# Side-chain swaps in a minibinder against 3-aminobutyryl-CoA deaminase

The binder covers a patch of 3-aminobutyryl-CoA deaminase where strands meet loops, a surface that mixes leucine, valine and proline with lysine and arginine. All structures and outcomes here come from a predictive model, and real binding may differ.

Target sequence: MNAVTAQLRIRIGQEEAHYGGELVDGARLLRLFGDLVTEITIRTDGDEGLLAEYSEVRFTAPVRPGDFIEATAQLVRSTKLRRFVALEARKVIASCDTSPSAAQPLAEPITVCTANAVTVVPKPKRSSPPDSSRHRSDKDTVLTGGR

Starting binder, 70 residues: MKLTKKQLKIVLSYFLFNYHRDGGSASLMASPENTEELEDAILKILDEFERRYPTNPVEIFEELLKEYAE

Predicted complex (target, then binder):
């Protein structure tokens, strides 16, 4: 069974700075996580779902304008109506303070935020099988809600 | 089956999420009181409402909530 994952990479713009122009609000990272969780739910259920909860949100290193952030999501557990997602954001290129435009790729990415999320998914549809021609292999199914 | 008032709010939240786009209370649906056993019951309830009342399941939920809200 293949893991269900999602990934985004962004560059943090100068307009994202809040605390006197030098730091980026952690809420920006949660916005990235929301997009990733939506992608996970689309992949598992064909529906965007409803983000119901973040938990254990930890900001573990500062983020500055000019940083490149790579965020990942992994489905870690499912029930019939809920999906549980682990989230991590890492700095992969760091802006440098040696000059206004200097930056450095990091050999070891630095974790800047982790969290867990819960989404809820709708009841599976009961209509005619929309993918009746679909191959029914024994082990391609991720556990999903419904049925 | 007898549900507590809180469990009924969870069921209503899933009903609204499935049929009315309002989504109900996301925090209730994520709460520890929403056990996997309750999820099984929710699915059976929603399936039964779709079979009995395919055109207006919302009105049936409202009548049931009145009965259990005493």
């Amino acid at each position: 069974m293949n893991a269900v994952t999602a990934q985004l990479r962004i560059r943090i713009g100068q307009e994202e700075a809040h605390y006197g122009g030098e730091l980026v609000d952690g809420a920006r990272l949660l916005r990235l996580f929301g997009d990733l969780v939506t992608e996970i739910t689309i992949r598992t259920d064909g529906d965007e779902g409803l983000l119901a909860e973040y938990s254990e949100v930890r900001f573990t290193a500062p983020v500055r304008p000019g940083d490149f952030i790579e965020a990942t999501a992994q489905l870690v557990r499912s029930t019939k109506l809920r999906r549980f997602v682990a989230l991590e954001a890492r700095k992969v290129i760091a802006s440098c303070d040696t000059s206004p435009s200097a930056a450095q790729p990091l050999a070891e990415p630095i974790t800047v935020c982790t969290a867990n999320a819960v989404t809820v998914v709708p009841k599976p549809k009961r209509s005619s099988p929309p993918d009746s021609s679909r191959h029914r292999s024994d082990k391609d199914t991720v556990l999903t809600g419904g049925r | 089956m007898k549900l507590t008032k809180k469990q009924l709010k969870i069921v209503l939240s899933y009903f609204l999420f499935n049929y009315h786009r309002d989504g109900g209370s996301a925090s209730l649906m994520a709460s520890p009181e929403n056990t996997e056993e309750l999820e099984d019951a929710i699915l059976k309830i929603l399936d039964e409402f779709e079979r009995r009342y395919p055109t207006n399941p919302v009105e049936i939920f409202e009548e049931l909530l009145k009965e259990y809200a005493e």

Each round is compared with the working design, the best so far, and swaps carry forward only where stated.

## Round 1: Ala30 to Arg

Swapping Ala30 to Arg lowers predicted affinity. Alanine, in helix 2, only grazes the target's Ala52, Glu53, Arg82 and Val118. Arginine rests against Ala52 and Glu53 but forms no salt bridge, so its charge may go uncompensated.

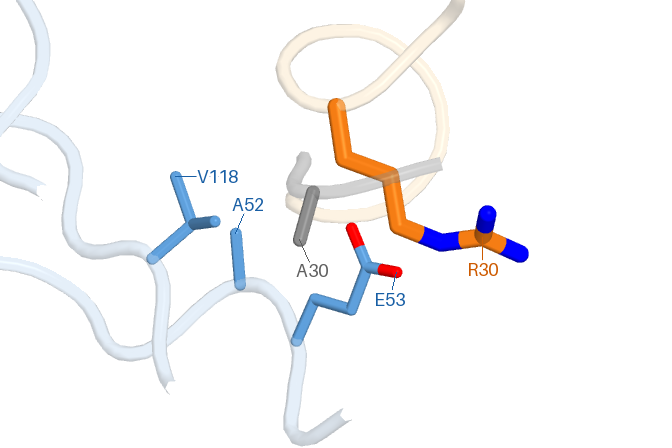
Ala30 to Arg near Ala52, Glu53 and Val118, with the old side chain gray, the new one orange and target residues blue. The close-ups each come from a single predicted structure, whose polar contacts are dashed; the discussion ignores those that don't recur across predictions.

## Round 2: Glu39 to Lys, Asp47 to Trp

With Glu39 to Lys and Asp47 to Trp, computed binding goes down sharply, and the model cannot place the binder reliably. Both acids lie in helix 3: Glu39 forms a salt bridge with the target's Arg82, and Asp47 with its Lys123 and Arg126. Losing either could be responsible.

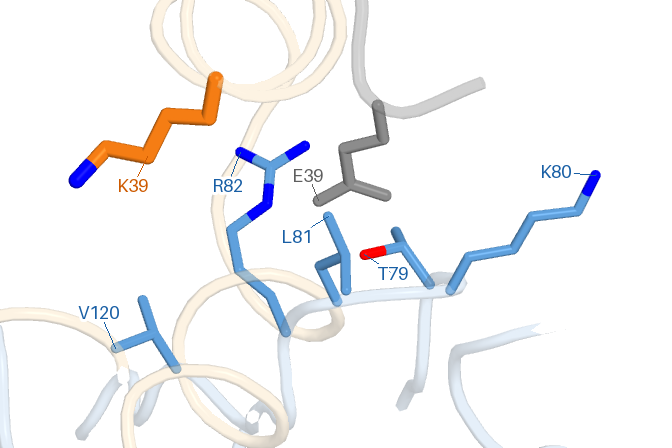
Glu39 to Lys, overlaid on the earlier pose, near target Thr79, Lys80, Leu81 and Arg82.

## Round 3: Glu36 to Asp

Glu36 to Asp is predicted to be neutral. Glutamate, in helix 3, pairs with the target's Arg77 and touches Thr79, whereas the shorter aspartate pairs with Arg82. One salt bridge apparently substitutes for another, although binder Tyr14 also loses contact with target Val120.

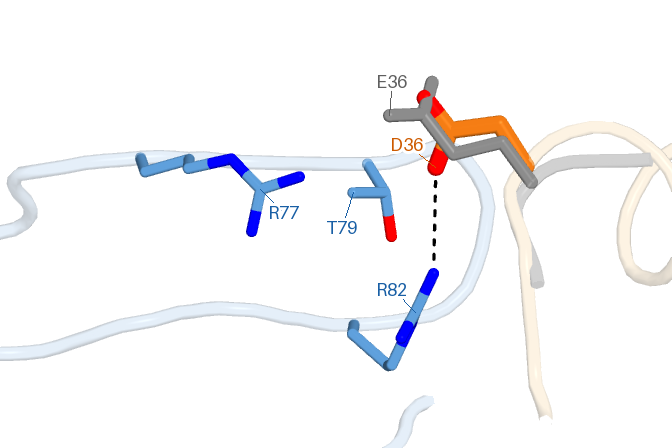
Glu36 to Asp, with the old binder overlaid on the new pose, near target Arg77, Thr79 and Arg82.

## Round 4: Glu39 to Arg, Leu46 to Ala

Predicted affinity falls steeply with Glu39 to Arg and Leu46 to Ala, leaving the binder's position uncertain. Arginine would bring positive charge toward the target's Arg82, while alanine shortens a helix 3 side chain that lay against its Lys123. Their effects cannot be separated.

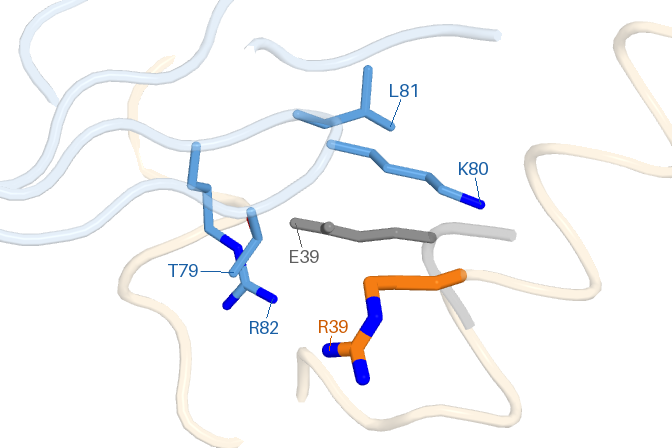
Glu39 to Arg, overlaid on the earlier pose, near target Thr79, Lys80, Leu81 and Arg82.

## Round 5: Glu36 to Ser, Glu39 to Lys

Together, Glu36 to Ser and Glu39 to Lys are predicted to be strongly deleterious. No dependable complex emerges, plausibly because the acids paired with the target's Arg77 and Arg82 are both gone.

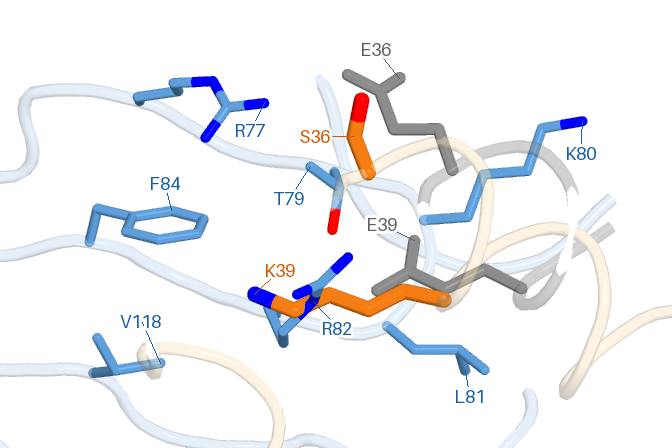
Glu36 to Ser and Glu39 to Lys, overlaid on the earlier pose, near target Arg77, Thr79 and Arg82.

## Round 6: Leu43 to Arg

Leu43 to Arg gives much lower predicted affinity and no trustworthy placement. This helix 3 leucine nestles against the target's Lys80, Leu81 and Lys123. Arginine probably disrupts that nonpolar contact while putting positive charge between two lysines.

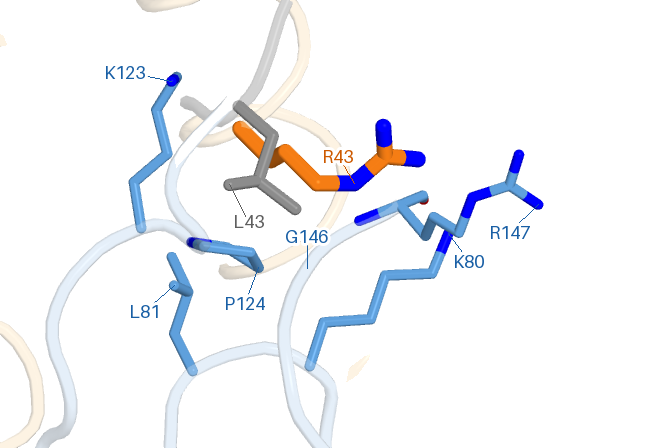
Leu43 to Arg, overlaid on the earlier pose, near target Lys80, Leu81 and Lys123.

## Round 7: Ser31 to Ala, Glu39 to Ala

Computed binding goes far down with Ser31 to Ala and Glu39 to Ala, and the pose becomes uncertain. Ser31, in a loop, only brushes the target's Arg82. Glu39 is the likelier cause: besides its salt bridge, it hydrogen-bonds to target Thr79 and the backbone of Lys80 and Leu81, which alanine's methyl cannot do.

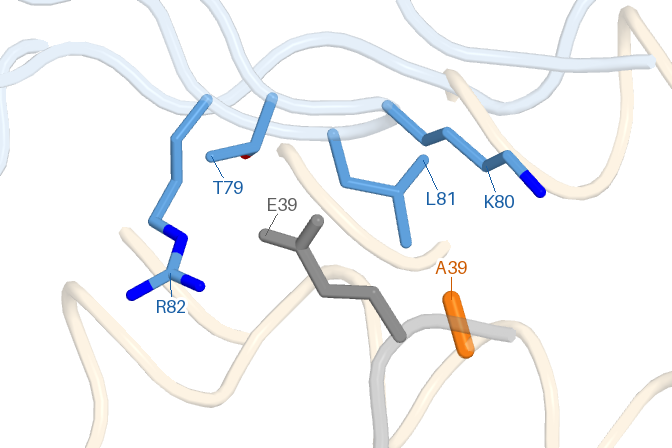
Glu39 to Ala, overlaid on the earlier pose, near target Thr79, Lys80, Leu81 and Arg82.

## Round 8: Thr35 to Pro, Asp40 to Gly

The pair Thr35 to Pro and Asp40 to Gly greatly lowers predicted affinity, with no reliable pose. Thr35, in a loop, skims the target's Arg82, while Asp40 forms a salt bridge with its Lys80. Glycine removes that charge and may loosen helix 3, and proline may strain the preceding loop.

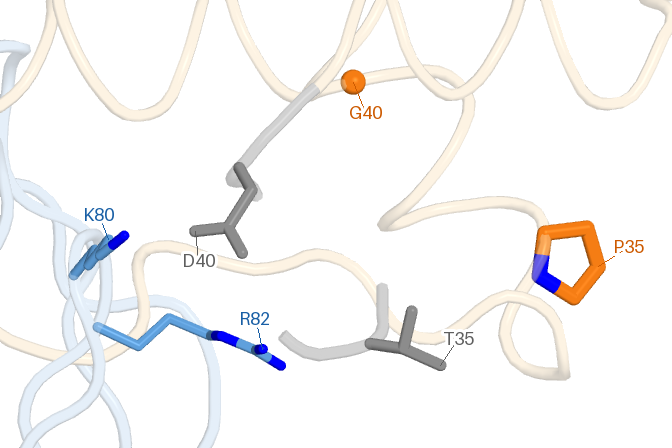
Thr35 to Pro and Asp40 to Gly, overlaid on the earlier pose, near target Lys80 and Arg82.

## Round 9: Ala30 to Trp, Leu46 to Glu

Predicted affinity is lower with Ala30 to Trp and Leu46 to Glu. Despite its bulk, tryptophan only grazes the target's Ala52 and Arg82. Glutamate touches target Lys123, as leucine did, without forming a salt bridge. Binder Tyr14 gains contacts while Asn18, Ala26 and Asn34 lose some, suggesting a less favorable fit overall.

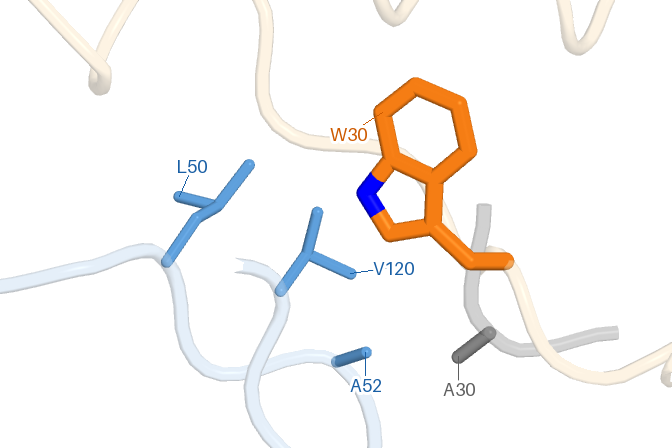
Ala30 to Trp, with the old binder overlaid on the new pose, near target Leu50, Ala52 and Val120.

## Round 10: Glu39 to Lys

On its own, Glu39 to Lys sends computed binding sharply down and leaves the pose unresolved. It is therefore enough to account for rounds 2 and 5. Lysine cannot accept hydrogen bonds from the target's Thr79 to Leu81 loop and is probably repelled by its Arg82.

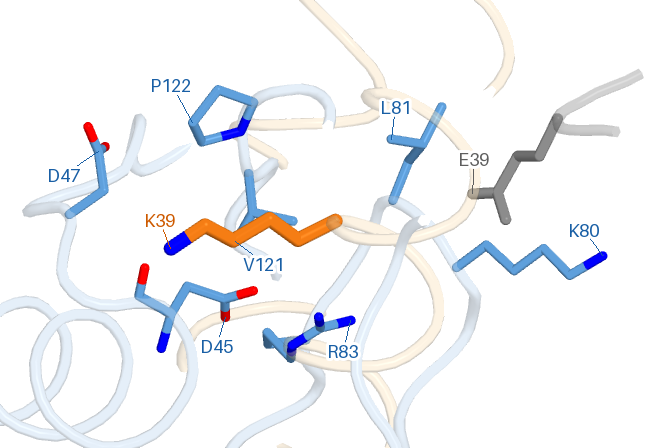
Glu39 to Lys, overlaid on the earlier pose, with target Lys80, Leu81, Arg83 and Val121.

## Round 11: Met29 to Leu

With Met29 to Leu, predicted affinity rises, and this becomes the working design. Both side chains reach from helix 2 to the target's Val120. Binder Tyr14 now touches target Lys123 and hydrogen-bonds to the backbone of Val121 and Lys123, though binder Asn18 leaves Pro122. The shorter, branched leucine may let helix 1 settle more favorably.

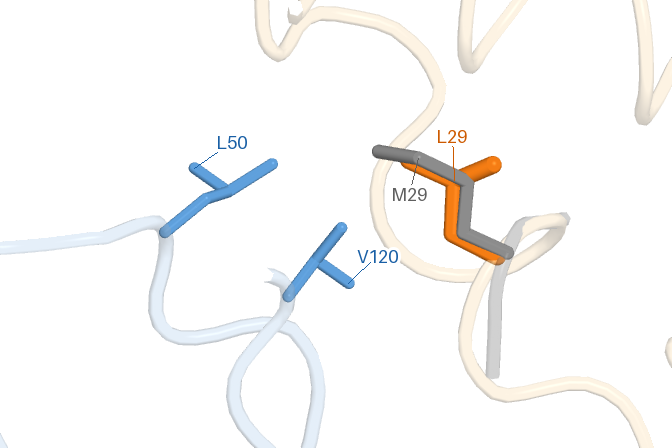
Met29 to Leu, with the old binder overlaid on the new pose, near target Leu50 and Val120.

## Round 12: Ala30 to Ser

Ala30 to Ser is predicted to be deleterious. In the working design, alanine now contacts the target's Glu53 and Val118. Serine keeps only Glu53, and binder Tyr14 loses its side-chain contact with target Lys123. Taken with the arginine and tryptophan variants, this suggests a site suited to a small nonpolar group.

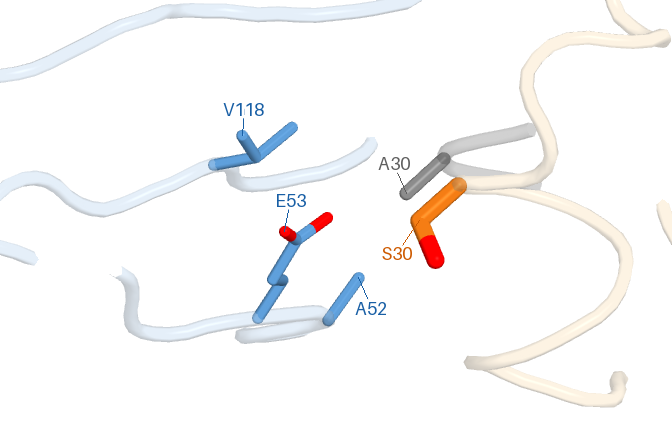
Ala30 to Ser near target Ala52, Glu53 and Val118.

## Round 13: Glu39 to Lys

Repeated with Leu29 present, Glu39 to Lys again gives far lower predicted affinity and no dependable placement. The gain from helix 2 apparently cannot offset losing glutamate's hydrogen bonds and its pairing with the target's Arg82.

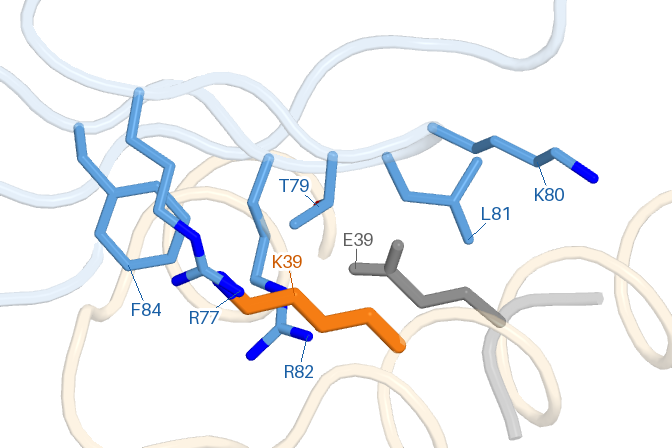
Glu39 to Lys, overlaid on the earlier pose, near target Thr79, Lys80, Leu81 and Arg82.

## Round 14: Tyr19 to Leu, Glu50 to Lys

Computed binding goes down with Tyr19 to Leu and Glu50 to Lys. Position 19, in helix 1, makes no lasting target contact with either residue. Glu50, in helix 3, forms a salt bridge with the target's Lys123, which lysine scarcely reaches. The pose shifts and binder Ala30 leaves target Val118. Charge reversal is the likelier cause, though it is not tested alone.

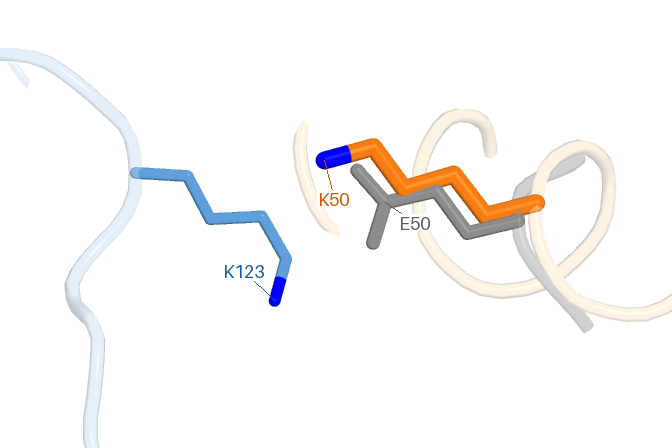
Glu50 to Lys beside target Lys123.

## Round 15: Asn34 to Ser

Predicted affinity falls with Asn34 to Ser. This loop position keeps its backbone hydrogen bond to the target's Arg82, but serine seems too short to lie against that arginine as asparagine did. New contacts from binder Ser27, Leu29 and Ala30 apparently do not compensate.

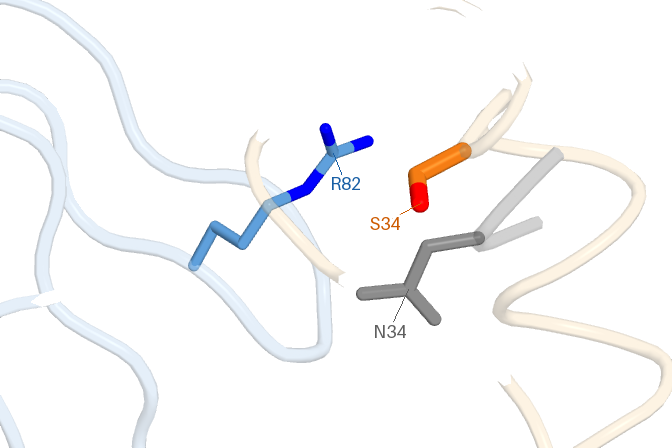
Asn34 to Ser beside target Arg82.

## Round 16: Phe17 to Glu, Ala26 to Glu

Combining Phe17 to Glu with Ala26 to Glu is predicted to be highly deleterious. Phe17, in helix 1, covers the target's Gly49, Leu50, Val120, Val121 and Pro122, of which glutamate retains only Leu50. Glu26, in helix 2, meets target Leu50 and Ala52 as alanine did. Both swaps put charge on nonpolar surface, probably at a cost in lost hydration.

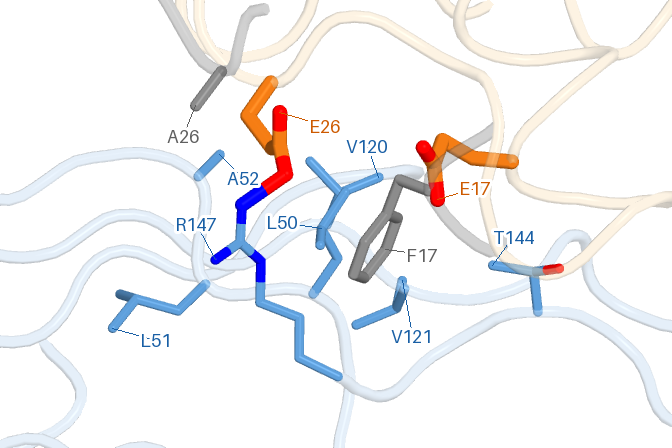
Phe17 to Glu and Ala26 to Glu near target Leu50, Ala52, Val120 and Val121.

## Round 17: Asn18 to Gln, Asn34 to Met

Computed binding goes up with Asn18 to Gln and Asn34 to Met, and both enter the working design. Glutamine, in helix 1, keeps the hydrogen bond to the target's Lys123 backbone and adds contact with Pro122 and Lys123. Methionine preserves both interactions with target Arg82 and also reaches Leu81. Either longer side chain could supply the gain by covering more surface.

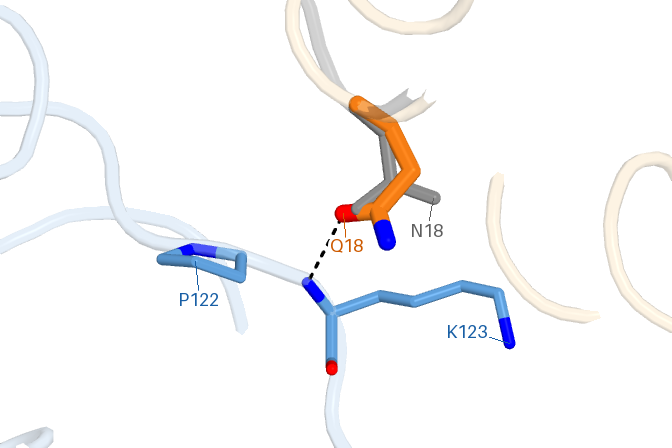
Asn18 to Gln beside target Pro122 and Lys123.

## Round 18: Gln18 to Ile, Glu39 to Gln

Predicted affinity is much lower after Gln18 to Ile and Glu39 to Gln. Isoleucine touches the target's Pro122 but loses Lys123 and its backbone hydrogen bond. Gln39 retains glutamate's hydrogen bonds but not the salt bridge to target Arg82, and binder Glu36 parts from Arg77 and Thr79. Negative charge at position 39 may thus matter in itself, although isoleucine could share responsibility.

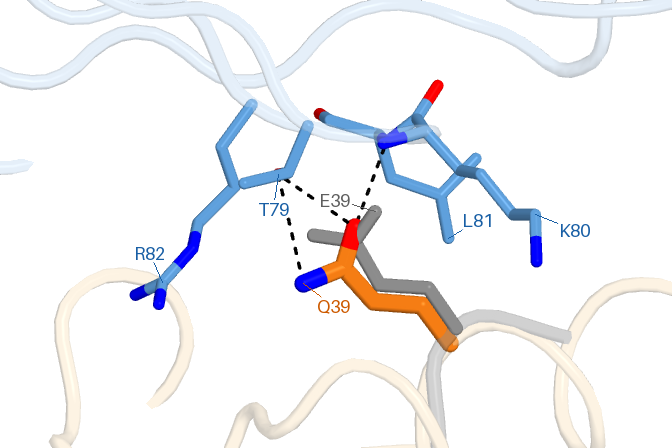
Glu39 to Gln near target Thr79, Lys80, Leu81 and Arg82.

## The resulting design

The best design overall carries Met29 to Leu, Asn18 to Gln and Asn34 to Met. Its interface is modelled with confidence, and its predicted affinity is far higher than at the start.

Final sequence: MKLTKKQLKIVLSYFLFQYHRDGGSASLLASPEMTEELEDAILKILDEFERRYPTNPVEIFEELLKEYAE

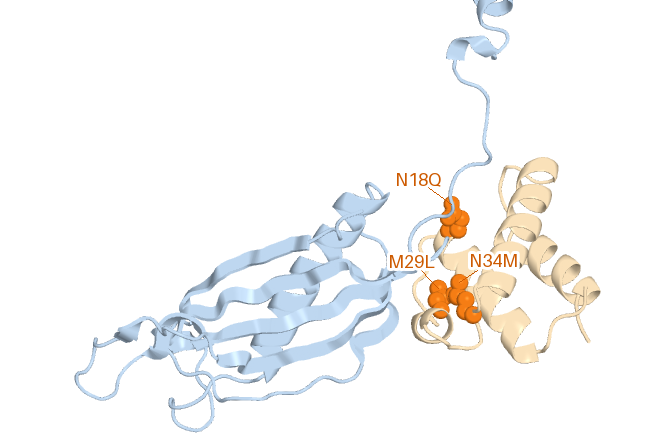
The final complex, with the target pale blue, the binder pale orange and side chains that differ from the start as orange spheres.

## What this target wants

The predictions favor acids along helix 3, facing the target's basic loops. Binder Glu39 has the strongest support, combining hydrogen bonds with a salt bridge to target Arg82. Asp40 pairs with target Lys80, and Asp47 and Glu50 with Lys123, though none of these three is tested alone. Position 36 accepts either acid.

They also favor nonpolar side chains at the binder's center: Phe17 and Leu29 at target Val120, Leu43 and Met34 at Leu81, and a small Ala30 at Val118. Binder Tyr14 and Gln18 add hydrogen bonds to the target backbone around Pro122.

The changes to avoid, by these predictions, are positive charge at binder positions 39 and 43, and probably 50; acids on the nonpolar patch under positions 17 and 26; bulk or polarity at position 30; and a shortened side chain at position 34.